# Editing a minibinder against aau3

The starting design is a 75-residue minibinder that rests two helices and the loop after them against its target, protein aau3.

Target sequence: MRLTKQTNYAVRMLMYCAANGEKLSRIPEIARAYGVSELFLFKILQPLTRAGLVETVRGRNGGVRLPRPASEITLFDVVKVTEDSFAMAECFEAGEIDCPLVDSCGLNAALRKALNAFFEVLQGYTIDDLVKARPQINFLLGLEEPVRPQTSAA

Starting design: GESELERFERFINLINDELKENPEFSKKEKKFFDRVIKAYYIIYFSDEDETDDEKYKKAKEYVEKGIEVLEKRLQ

This is the structural model for those sequences.
């Protein structure tokens, strides 16, 4: 099982917004921070906005921000929006099940338990947790300017 | 009625739904619609006083073309 690139950068976009505090974040700035195209970020912005995981502000001075505190948004909240399927086996798929063990399949039960454990772990992490777990995240994302010599423009 | 930006947003949502649900889109078609989405956000993050700007006008033309193409596919 492999989470998509969209899911990865959706989480990273929310982390950027959380690290940027109360300021609106600009898509070009996020793209620059992660070394990805603006087009790619616009593509993932739309479903996040529809799901209420990102808030947008219109206009030249607009941008993106979290709709609620980063501590209230879990990894599971993001993953369930950005991933289409978590079917680990054919028998997870809706529709035709042609297996003689369909009523009491031990393999299916074990895989569902593993999947539920995976979701439980993701529910245990918030965007705030991820931001706090990375020392100097603001510097790494370019949200803190290096100290510059004071201008001698006197 | 429905503003131009609201109309564009409605079609951008349809474009995203179609790209997600329809595996028959070619790589060329996917790239085209991806650029339509980008053009929409150029408009979305522009102020109303920029409507005569060349970048805005080109973005608007691109979104209108995307809507036309989508409507032909959906009838």
């Amino acid at each position: 099982m492999r989470l998509t690139k969209q899911t990865n950068y959706a989480v990273r976009m929310l982390m950027y917004c959380a690290a940027n505090g109360e300021k609106l974040s600009r898509i070009p700035e996020i793209a620059r921070a992660y070394g990805v195209s603006e087009l790619f970020l616009f593509k993932i912005l739309q479903p996040l906005t529809r799901a209420g995981l990102v808030e947008t502000v219109r206009g030249r001075n607009g941008g993106v921000r979290l709709p609620r505190p980063a501590s209230e948004i879990t990894l599971f909240d993001v993953v369930k929006v950005t991933e289409d399927s978590f079917a680990m086996a054919e028998c997870f798929e809706a529709g035709e099940i042609d297996c003689p063990l369909v009523d009491s399949c031990g393999l299916n039960a074990a895989l569902r338990k593993a999947l539920n454990a995976f979701f439980e772990v993701l529910q245990g992490y918030t965007i705030d947790d991820l931001v706090k777990a990375r020392p100097q995240i603001n510097f790494l994302l370019g949200l803190e300017e290096p100290v510059r010599p004071q201008t001698s423009a006197a | 009625g429905e503003s131009e930006l609201e109309r564009f947003e409605r079609f951008i949502n349809l474009i995203n739904d179609e790209l997600k649900e329809n595996p028959e889109f070619s790589k060329k078609e996917k790239k085209f619609f991806d650029r339509v989405i980008k053009a929409y956000y150029i408009i979305y993050f522009s102020d109303e006083d920029e409507t005569d700007d060349e970048k805005y006008k080109k973005a608007k033309e691109y979104v209108e073309k995307g809507i036309e193409v989508l409507e032909k596919r959906l009838q």

The binder's first helix meets target Gln46 and Arg50. Its second helix covers target Leu39, Phe42 and Lys43 and reaches the target loop around Gly59, while the binder's acidic loop pairs with target Arg60. All structures and binding changes here come from computational prediction, and none has been measured.

## Design 1

Does Y41M damage the interface with the target?

Result: No, predicted binding benefits greatly. On the second helix, Tyr41 lies against target Phe42 and Leu45, whereas Met41 touches target Glu38, Leu39 and Phe42. A flexible, nonpolar chain may fit this patch better than a rigid ring. The binder also shifts, and its Asn13 trades a hydrogen bond with target Gln46 for one with target Arg50. This becomes the working design.

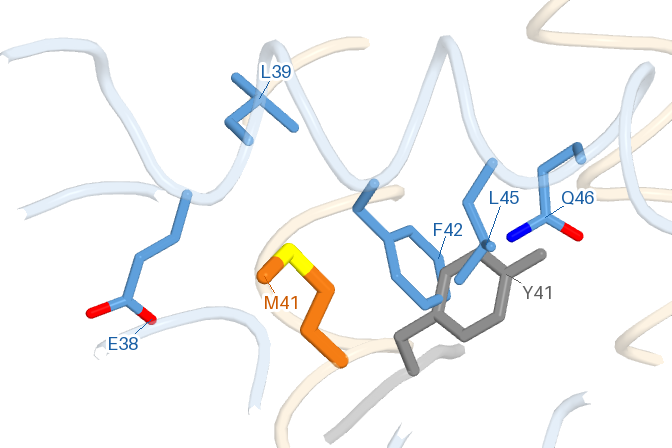
Y41M, with the old side chain in gray, the new one in orange, and target Glu38, Leu39, Phe42 and Leu45 in blue. Each close-up shows one of several predicted models, with close polar atoms joined by dashes; the text follows the consensus of the predictions, so the two can differ.

## Design 2

Does N16Q+D17Y cost anything in binding?

Result: Yes, some predicted binding is lost. On the first helix, Gln16 rests against target Gln46, giving up Asn16's hydrogen bond to the backbone of target Lys43. Tyr17 finds no lasting partner in place of Asp17's salt bridge with target Arg50. Either loss could be responsible, and neither edit is kept.

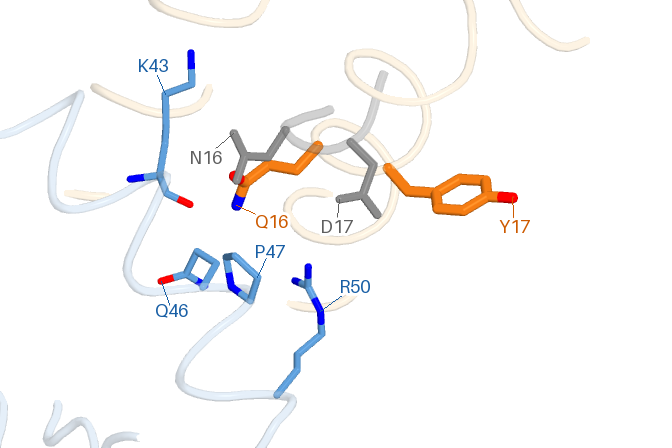
N16Q+D17Y beside target Lys43, Gln46 and Arg50.

## Design 3

What is the net effect of Y40E+D47L on the working design?

Result: A large predicted loss. Before the edits, Tyr40 touches target Phe42 and hydrogen-bonds to target Arg58, while Asp47 holds both the backbone and the charge of target Arg60. The variant cannot be placed reliably, so its contacts are unknown. Losing either the ring or Asp47's charge could matter, and both stay.

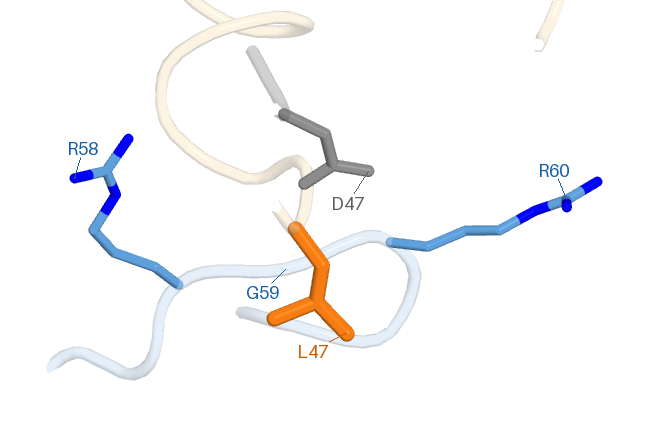
D47L beside target Arg58, Gly59 and Arg60.

## Design 4

Is N16V+L19Q likely to make the binder stickier?

Result: Yes, it is predicted to be stickier. Val16 lacks Asn16's hydrogen bond but still leans on target Lys43. Nearby on the first helix, Leu19 only grazes that lysine, whereas Gln19 hydrogen-bonds to it. Binder Lys20 also gains a bond to the backbone of target Thr82. The pair may suit lysine's nonpolar stem and charged tip, even though binder Lys30 now brings a like charge close. Both edits are carried forward.

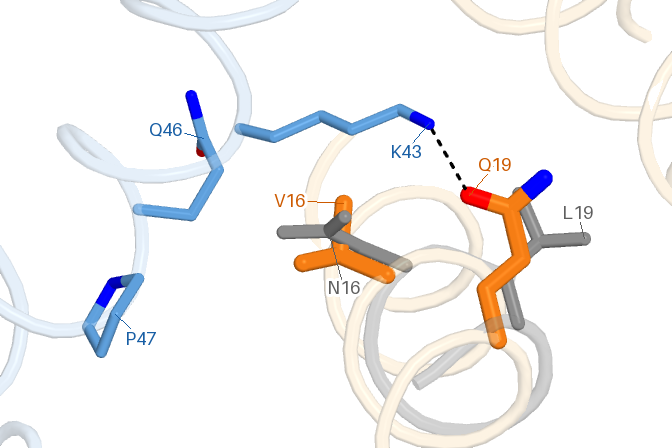
N16V+L19Q with target Lys43, Gln46 and Pro47.

## Design 5

Gain, loss or no change from D47K+E50R?

Result: A large loss in modelled binding. In the binder's loop, Asp47 and Glu50 both form salt bridges with target Arg60. Lys47 merely touches it, and Arg50 has no stable contact. Positive charges probably turn attraction into repulsion here, and the edits are dropped.

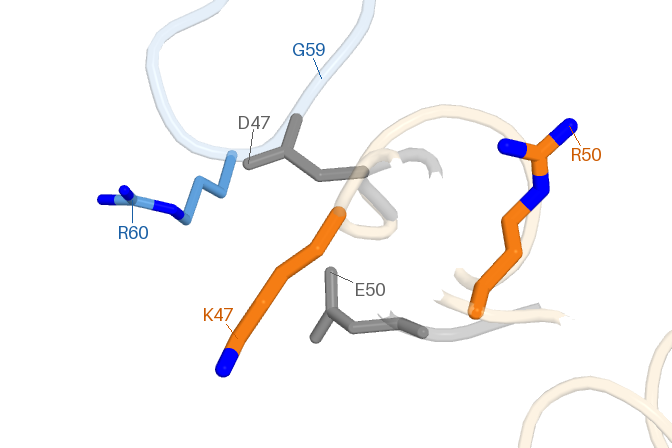
D47K+E50R near target Gly59 and Arg60.

## Design 6

Does D34A+E50G leave binding intact?

Result: No, it severely impairs predicted binding. Asp34, on the second helix, touches target Leu39 and pairs with target Lys43, while Glu50 pairs with target Arg60. No dependable pose emerges, but neither alanine nor glycine could supply those salt bridges. The working design stands.

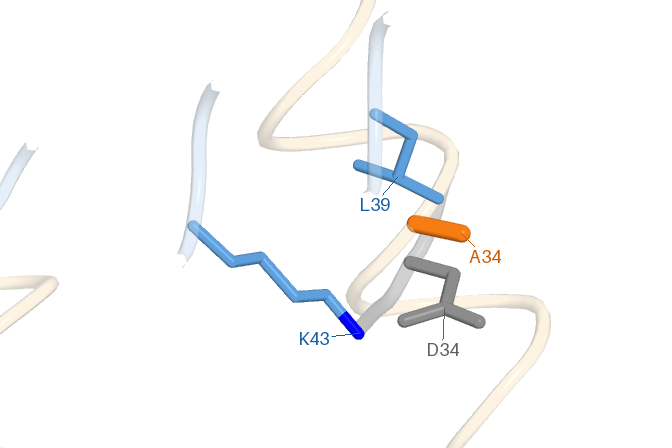
D34A laid onto the earlier design's pose, beside target Leu39 and Lys43.

## Design 7

Does E9Q+E50D harm the interface?

Result: No, binding is expected to benefit. On the first helix, Glu9's salt bridge with target Arg58 gives way to a hydrogen bond from Gln9 to target Gln46. The shorter Asp50 keeps the salt bridge with target Arg60. Binder Tyr40 loses its bond to target Arg58, so the contacts alone do not explain the gain. Both edits join the working design.

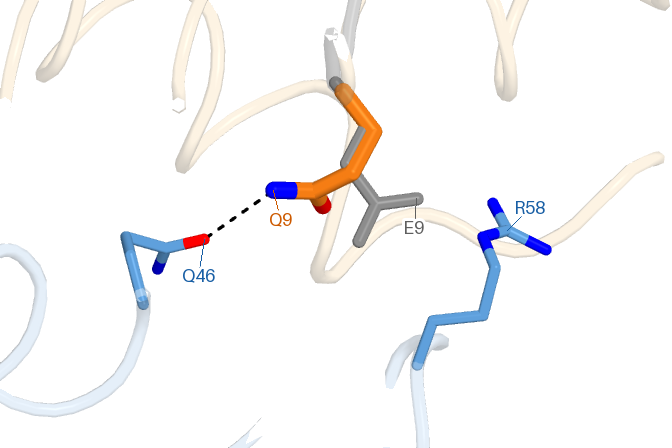
E9Q with target Gln46 and Arg58.

## Design 8

Is there a binding cost to M41N+F45W?

Result: Yes, a heavy cost is predicted. Met41 spans target Glu38, Leu39 and Phe42, and Phe45, at the end of the second helix, touches target Phe42 and Gly62. The variant's placement is too uncertain to give new contacts. A short, polar asparagine may be a poor substitute for methionine, though this pair cannot separate the edits. Neither is kept.

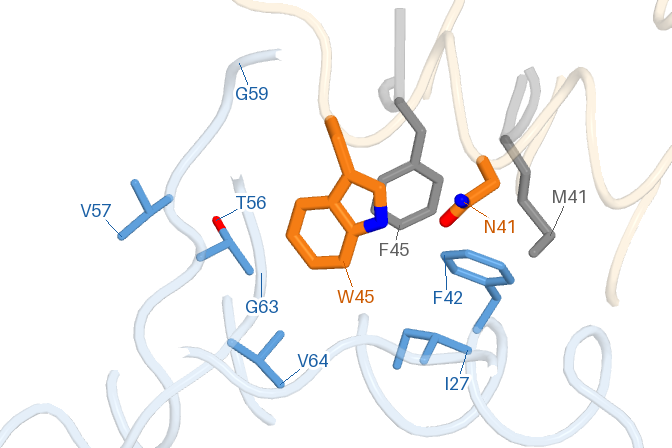
M41N+F45W among target Ile27, Phe42, Thr56 and Gly63.

## Design 9

What does K38L+F45W do to binding overall?

Result: Essentially no net effect is predicted. On the second helix, Leu38 touches target Leu39 as Lys38 does. Trp45 keeps Phe45's contacts, including the backbone hydrogen bond with target Arg60, and adds target Ile27 and Gly63. The larger ring seems tolerated, which points toward M41N as the trouble in design 8. The working design is unchanged.

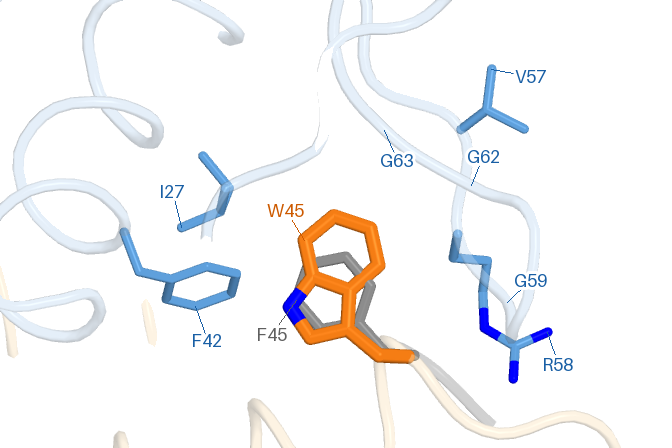
F45W with target Ile27, Phe42, Gly62 and Gly63.

## Design 10

Is M41Y+D47W likely to tighten the binder's hold?

Result: No, the modelled hold is far weaker. Tyr41 keeps target Phe42 but loses Met41's contacts with target Glu38 and Leu39. Trp47 only brushes target Arg58 and Gly59, abandoning Asp47's salt bridge and hydrogen bond with target Arg60. Two parts of the interface appear to suffer at once, and the edits are discarded.

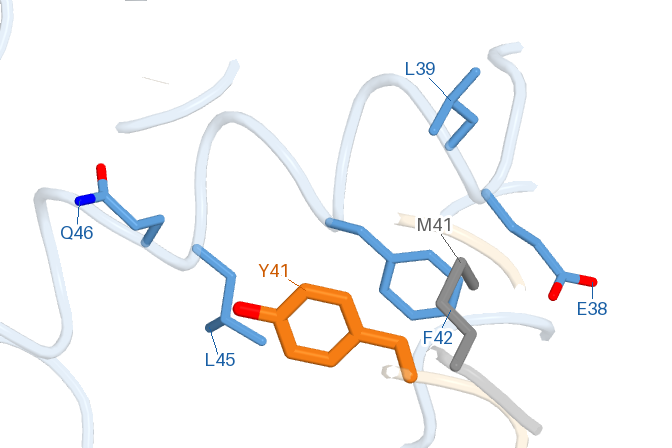
M41Y facing target Glu38, Leu39, Phe42 and Leu45.

## Design 11

Does N13M bring a gain, a loss or no change?

Result: A predicted loss. Met13 still lies against target Arg50, but the hydrogen bond made by Asn13 is gone. This first-helix position seems to need a polar partner for the arginine, so Asn13 stays.

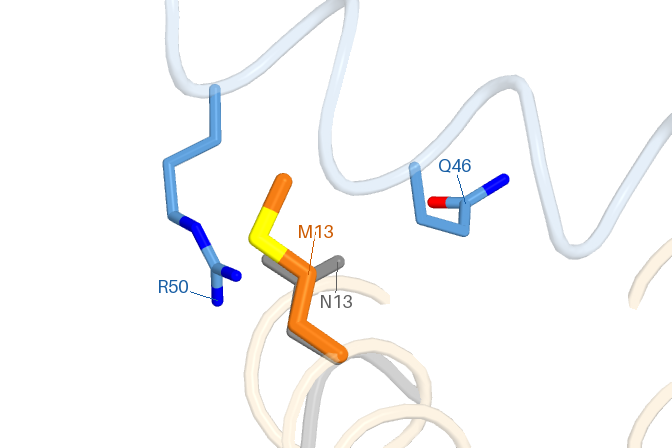
N13M beside target Gln46 and Arg50.

## Design 12

Does binding come through V16F+M41F intact?

Result: No, computed binding falls sharply. Phe16 keeps target Lys43 and adds target Gln46, while Phe41 touches target Phe42 and Leu45, like the starting tyrosine. Binder Gln9 and Gln19 lose their hydrogen bonds, and Asn13 switches its bond from target Arg50 to target Gln46. The bulky rings may displace the first helix. Neither is adopted.

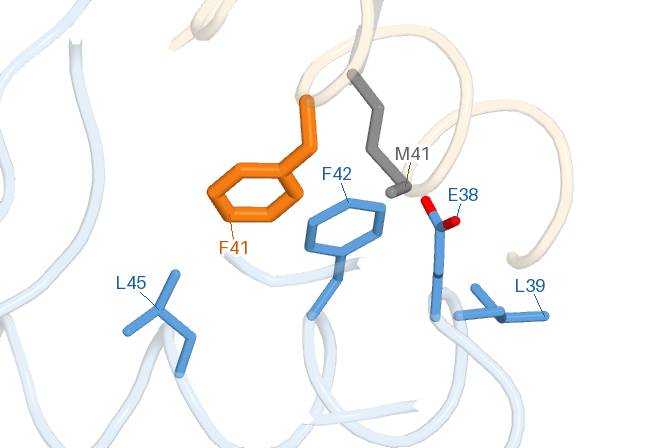
M41F with target Glu38, Leu39, Phe42 and Leu45.

## Design 13

Does M41S+Y44L damage the interface?

Result: Yes, predicted binding suffers badly. Of Met41's three partners, Ser41 only grazes target Phe42. One helical turn along, Tyr44 touches target Phe42, Val57 and Arg58 and hydrogen-bonds with target Thr56 and Gly59; Leu44 retains just the phenylalanine. Binder Asn13 also loses target Arg50. Shrinking both side chains may leave the helix poorly seated, and the pair is dropped.

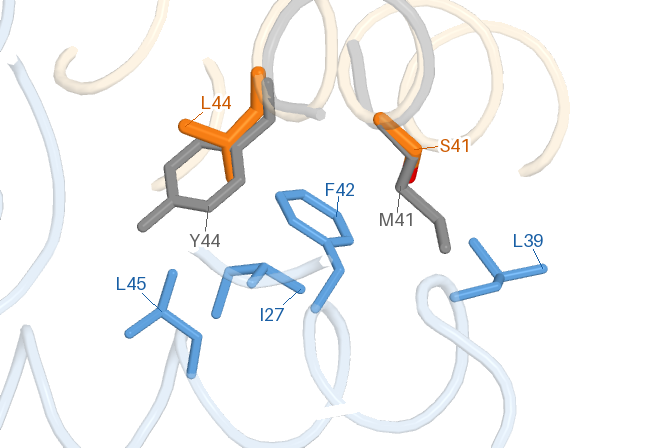
M41S+Y44L, with the old binder laid onto the new pose, near target Ile27, Leu39, Phe42 and Leu45.

## Design 14

Does M41Y+F45Y cost any binding?

Result: Yes, the predicted loss is large. Tyr41 loses target Leu39, although it reaches target Ile27 and hydrogen-bonds to target Glu38. Tyr45 keeps Phe45's contacts and adds target Gly59. These contacts do not readily explain so large a drop, but it agrees with tyrosine's other results at position 41. The working design stands.

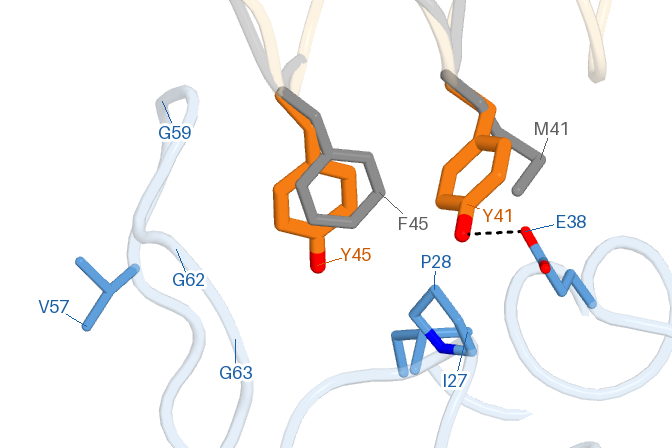
M41Y+F45Y among target Ile27, Glu38, Gly59 and Gly62.

## Design 15

What is the net effect of Q9L+K38R?

Result: A large net loss in computed binding. Gln9 hydrogen-bonds to target Gln46 and Lys38 rests on target Leu39, but the variant has no trustworthy pose to compare. Leucine's side chain cannot make that bond, and arginine's broader tip may fit poorly. The cause is unresolved, and neither edit is kept.

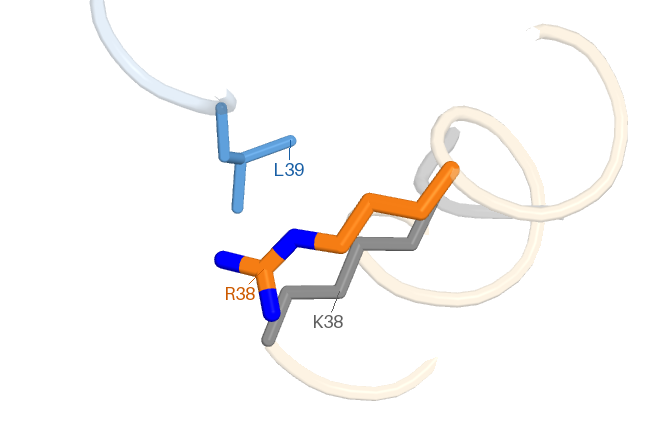
K38R laid onto the earlier design's pose, next to target Leu39.

## Design 16

Is Y44L likely to make the binder stickier?

Result: No, predicted binding is about the same. Leu44 loses Tyr44's hydrogen bond to target Thr56 and its contacts with target Val57 and Arg58. It still touches target Phe42 and Thr56 and keeps the backbone bond with target Gly59. The ring thus seems dispensable, suggesting that design 13 suffers from M41S or from the combination. Tyr44 remains in the working design.

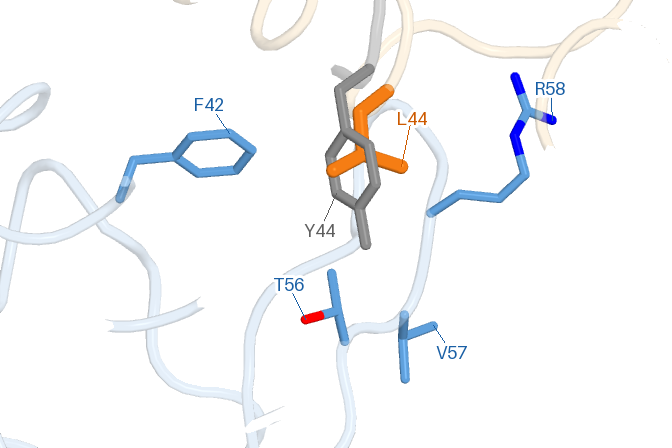
Y44L beside target Phe42, Thr56, Val57 and Arg58.

## Design 17

Gain, loss or no change from I12S+F45N?

Result: A large predicted loss. Ile12, on the first helix, rests against target Gln46, and Phe45 against target Phe42 and Gly62. The variant cannot be positioned with confidence. Small polar replacements plausibly remove too much packing surface at one or both sites, and they are set aside.

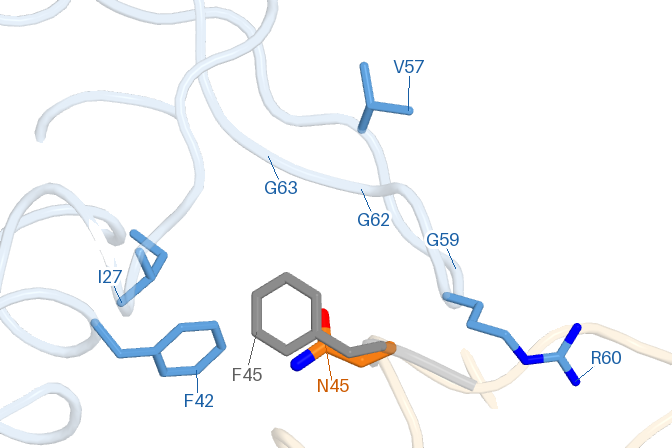
F45N with target Ile27, Phe42, Arg60 and Gly62.

## Design 18

Does S46H leave binding intact?

Result: No, it impairs modelled binding. In the binder's loop, Ser46 makes a backbone hydrogen bond with target Arg58, whereas His46 only skims target Gly59 and Arg60. Neighbouring Asp47 also loses its bond to the backbone of target Arg60. A small residue may let the loop sit closer, and Ser46 stays.

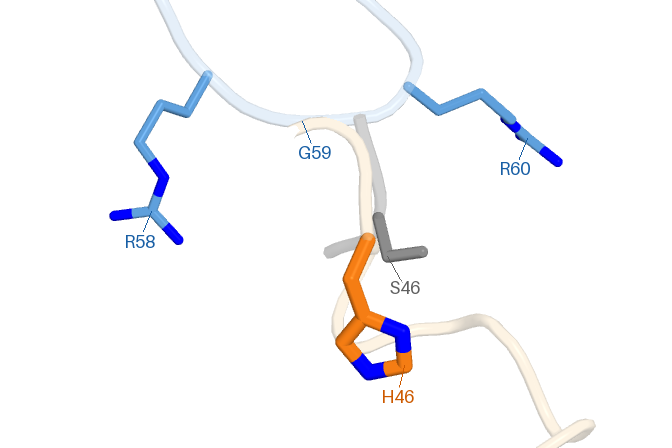
S46H near target Arg58, Gly59 and Arg60.

## Design 19

Does M41V harm the interface?

Result: Yes, binding is expected to suffer. Val41 touches target Phe42 but lacks Met41's contacts with target Glu38 and Leu39. Valine is nonpolar but short and branched, so reach appears to matter as well as greasiness. Met41 stays.

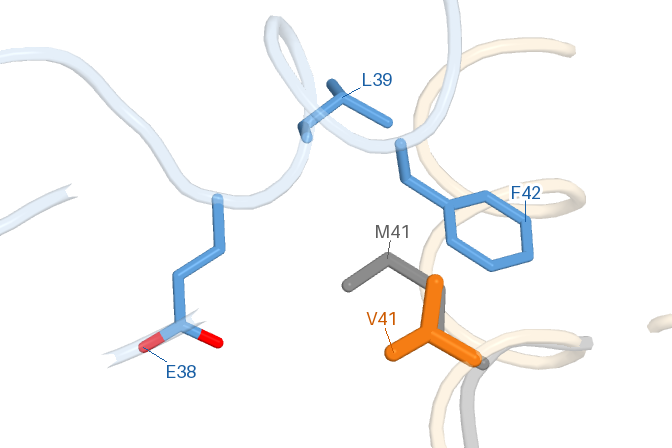
M41V facing target Glu38, Leu39 and Phe42.

## What does this target want from a binder?

The best design overall is design 7, which carries E9Q+N16V+L19Q+Y41M+E50D. It is predicted to bind far better than the start, with a confidently modelled interface.

Final design: GESELERFQRFINLIVDEQKENPEFSKKEKKFFDRVIKAYMIIYFSDEDDTDDEKYKKAKEYVEKGIEVLEKRLQ

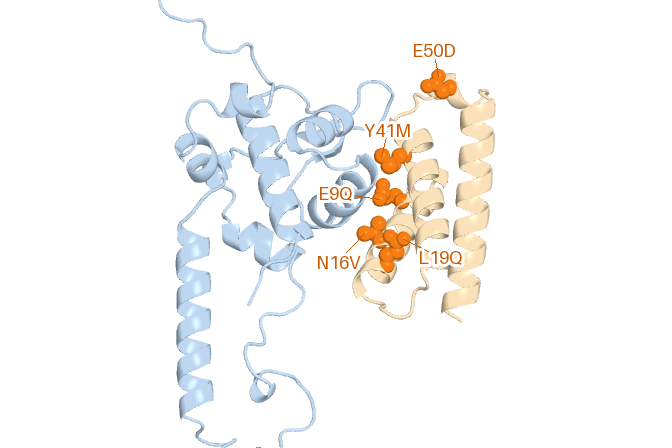
The final complex, with the target in pale blue, the binder in pale orange and the side chains that differ from the start as orange spheres.

The predictions favor a second helix that covers target Leu39 and Phe42 with nonpolar side chains. The clearest preference is for long, flexible methionine at binder position 41: tyrosine and valine each do worse in direct comparisons, as do pairs containing phenylalanine, asparagine or serine there. Position 44 accepts tyrosine or leucine, and position 45 appears to suit phenylalanine or tryptophan, with both positions bonding to the target loop through their backbones.

Around that patch, the predictions favor acids at binder positions 47 and 50 for target Arg60, at 34 for target Lys43 and at 17 for target Arg50, though this evidence comes from paired edits. They also favor hydrogen-bonding Asn13 and small Ser46. Gln9, Val16 and Gln19 belong to favorable pairs, with their separate contributions unknown.

The changes to avoid, by the same predictions, are stripping or reversing the loop's negative charge, putting a ring or a short side chain at position 41, and replacing packing residues with small polar ones.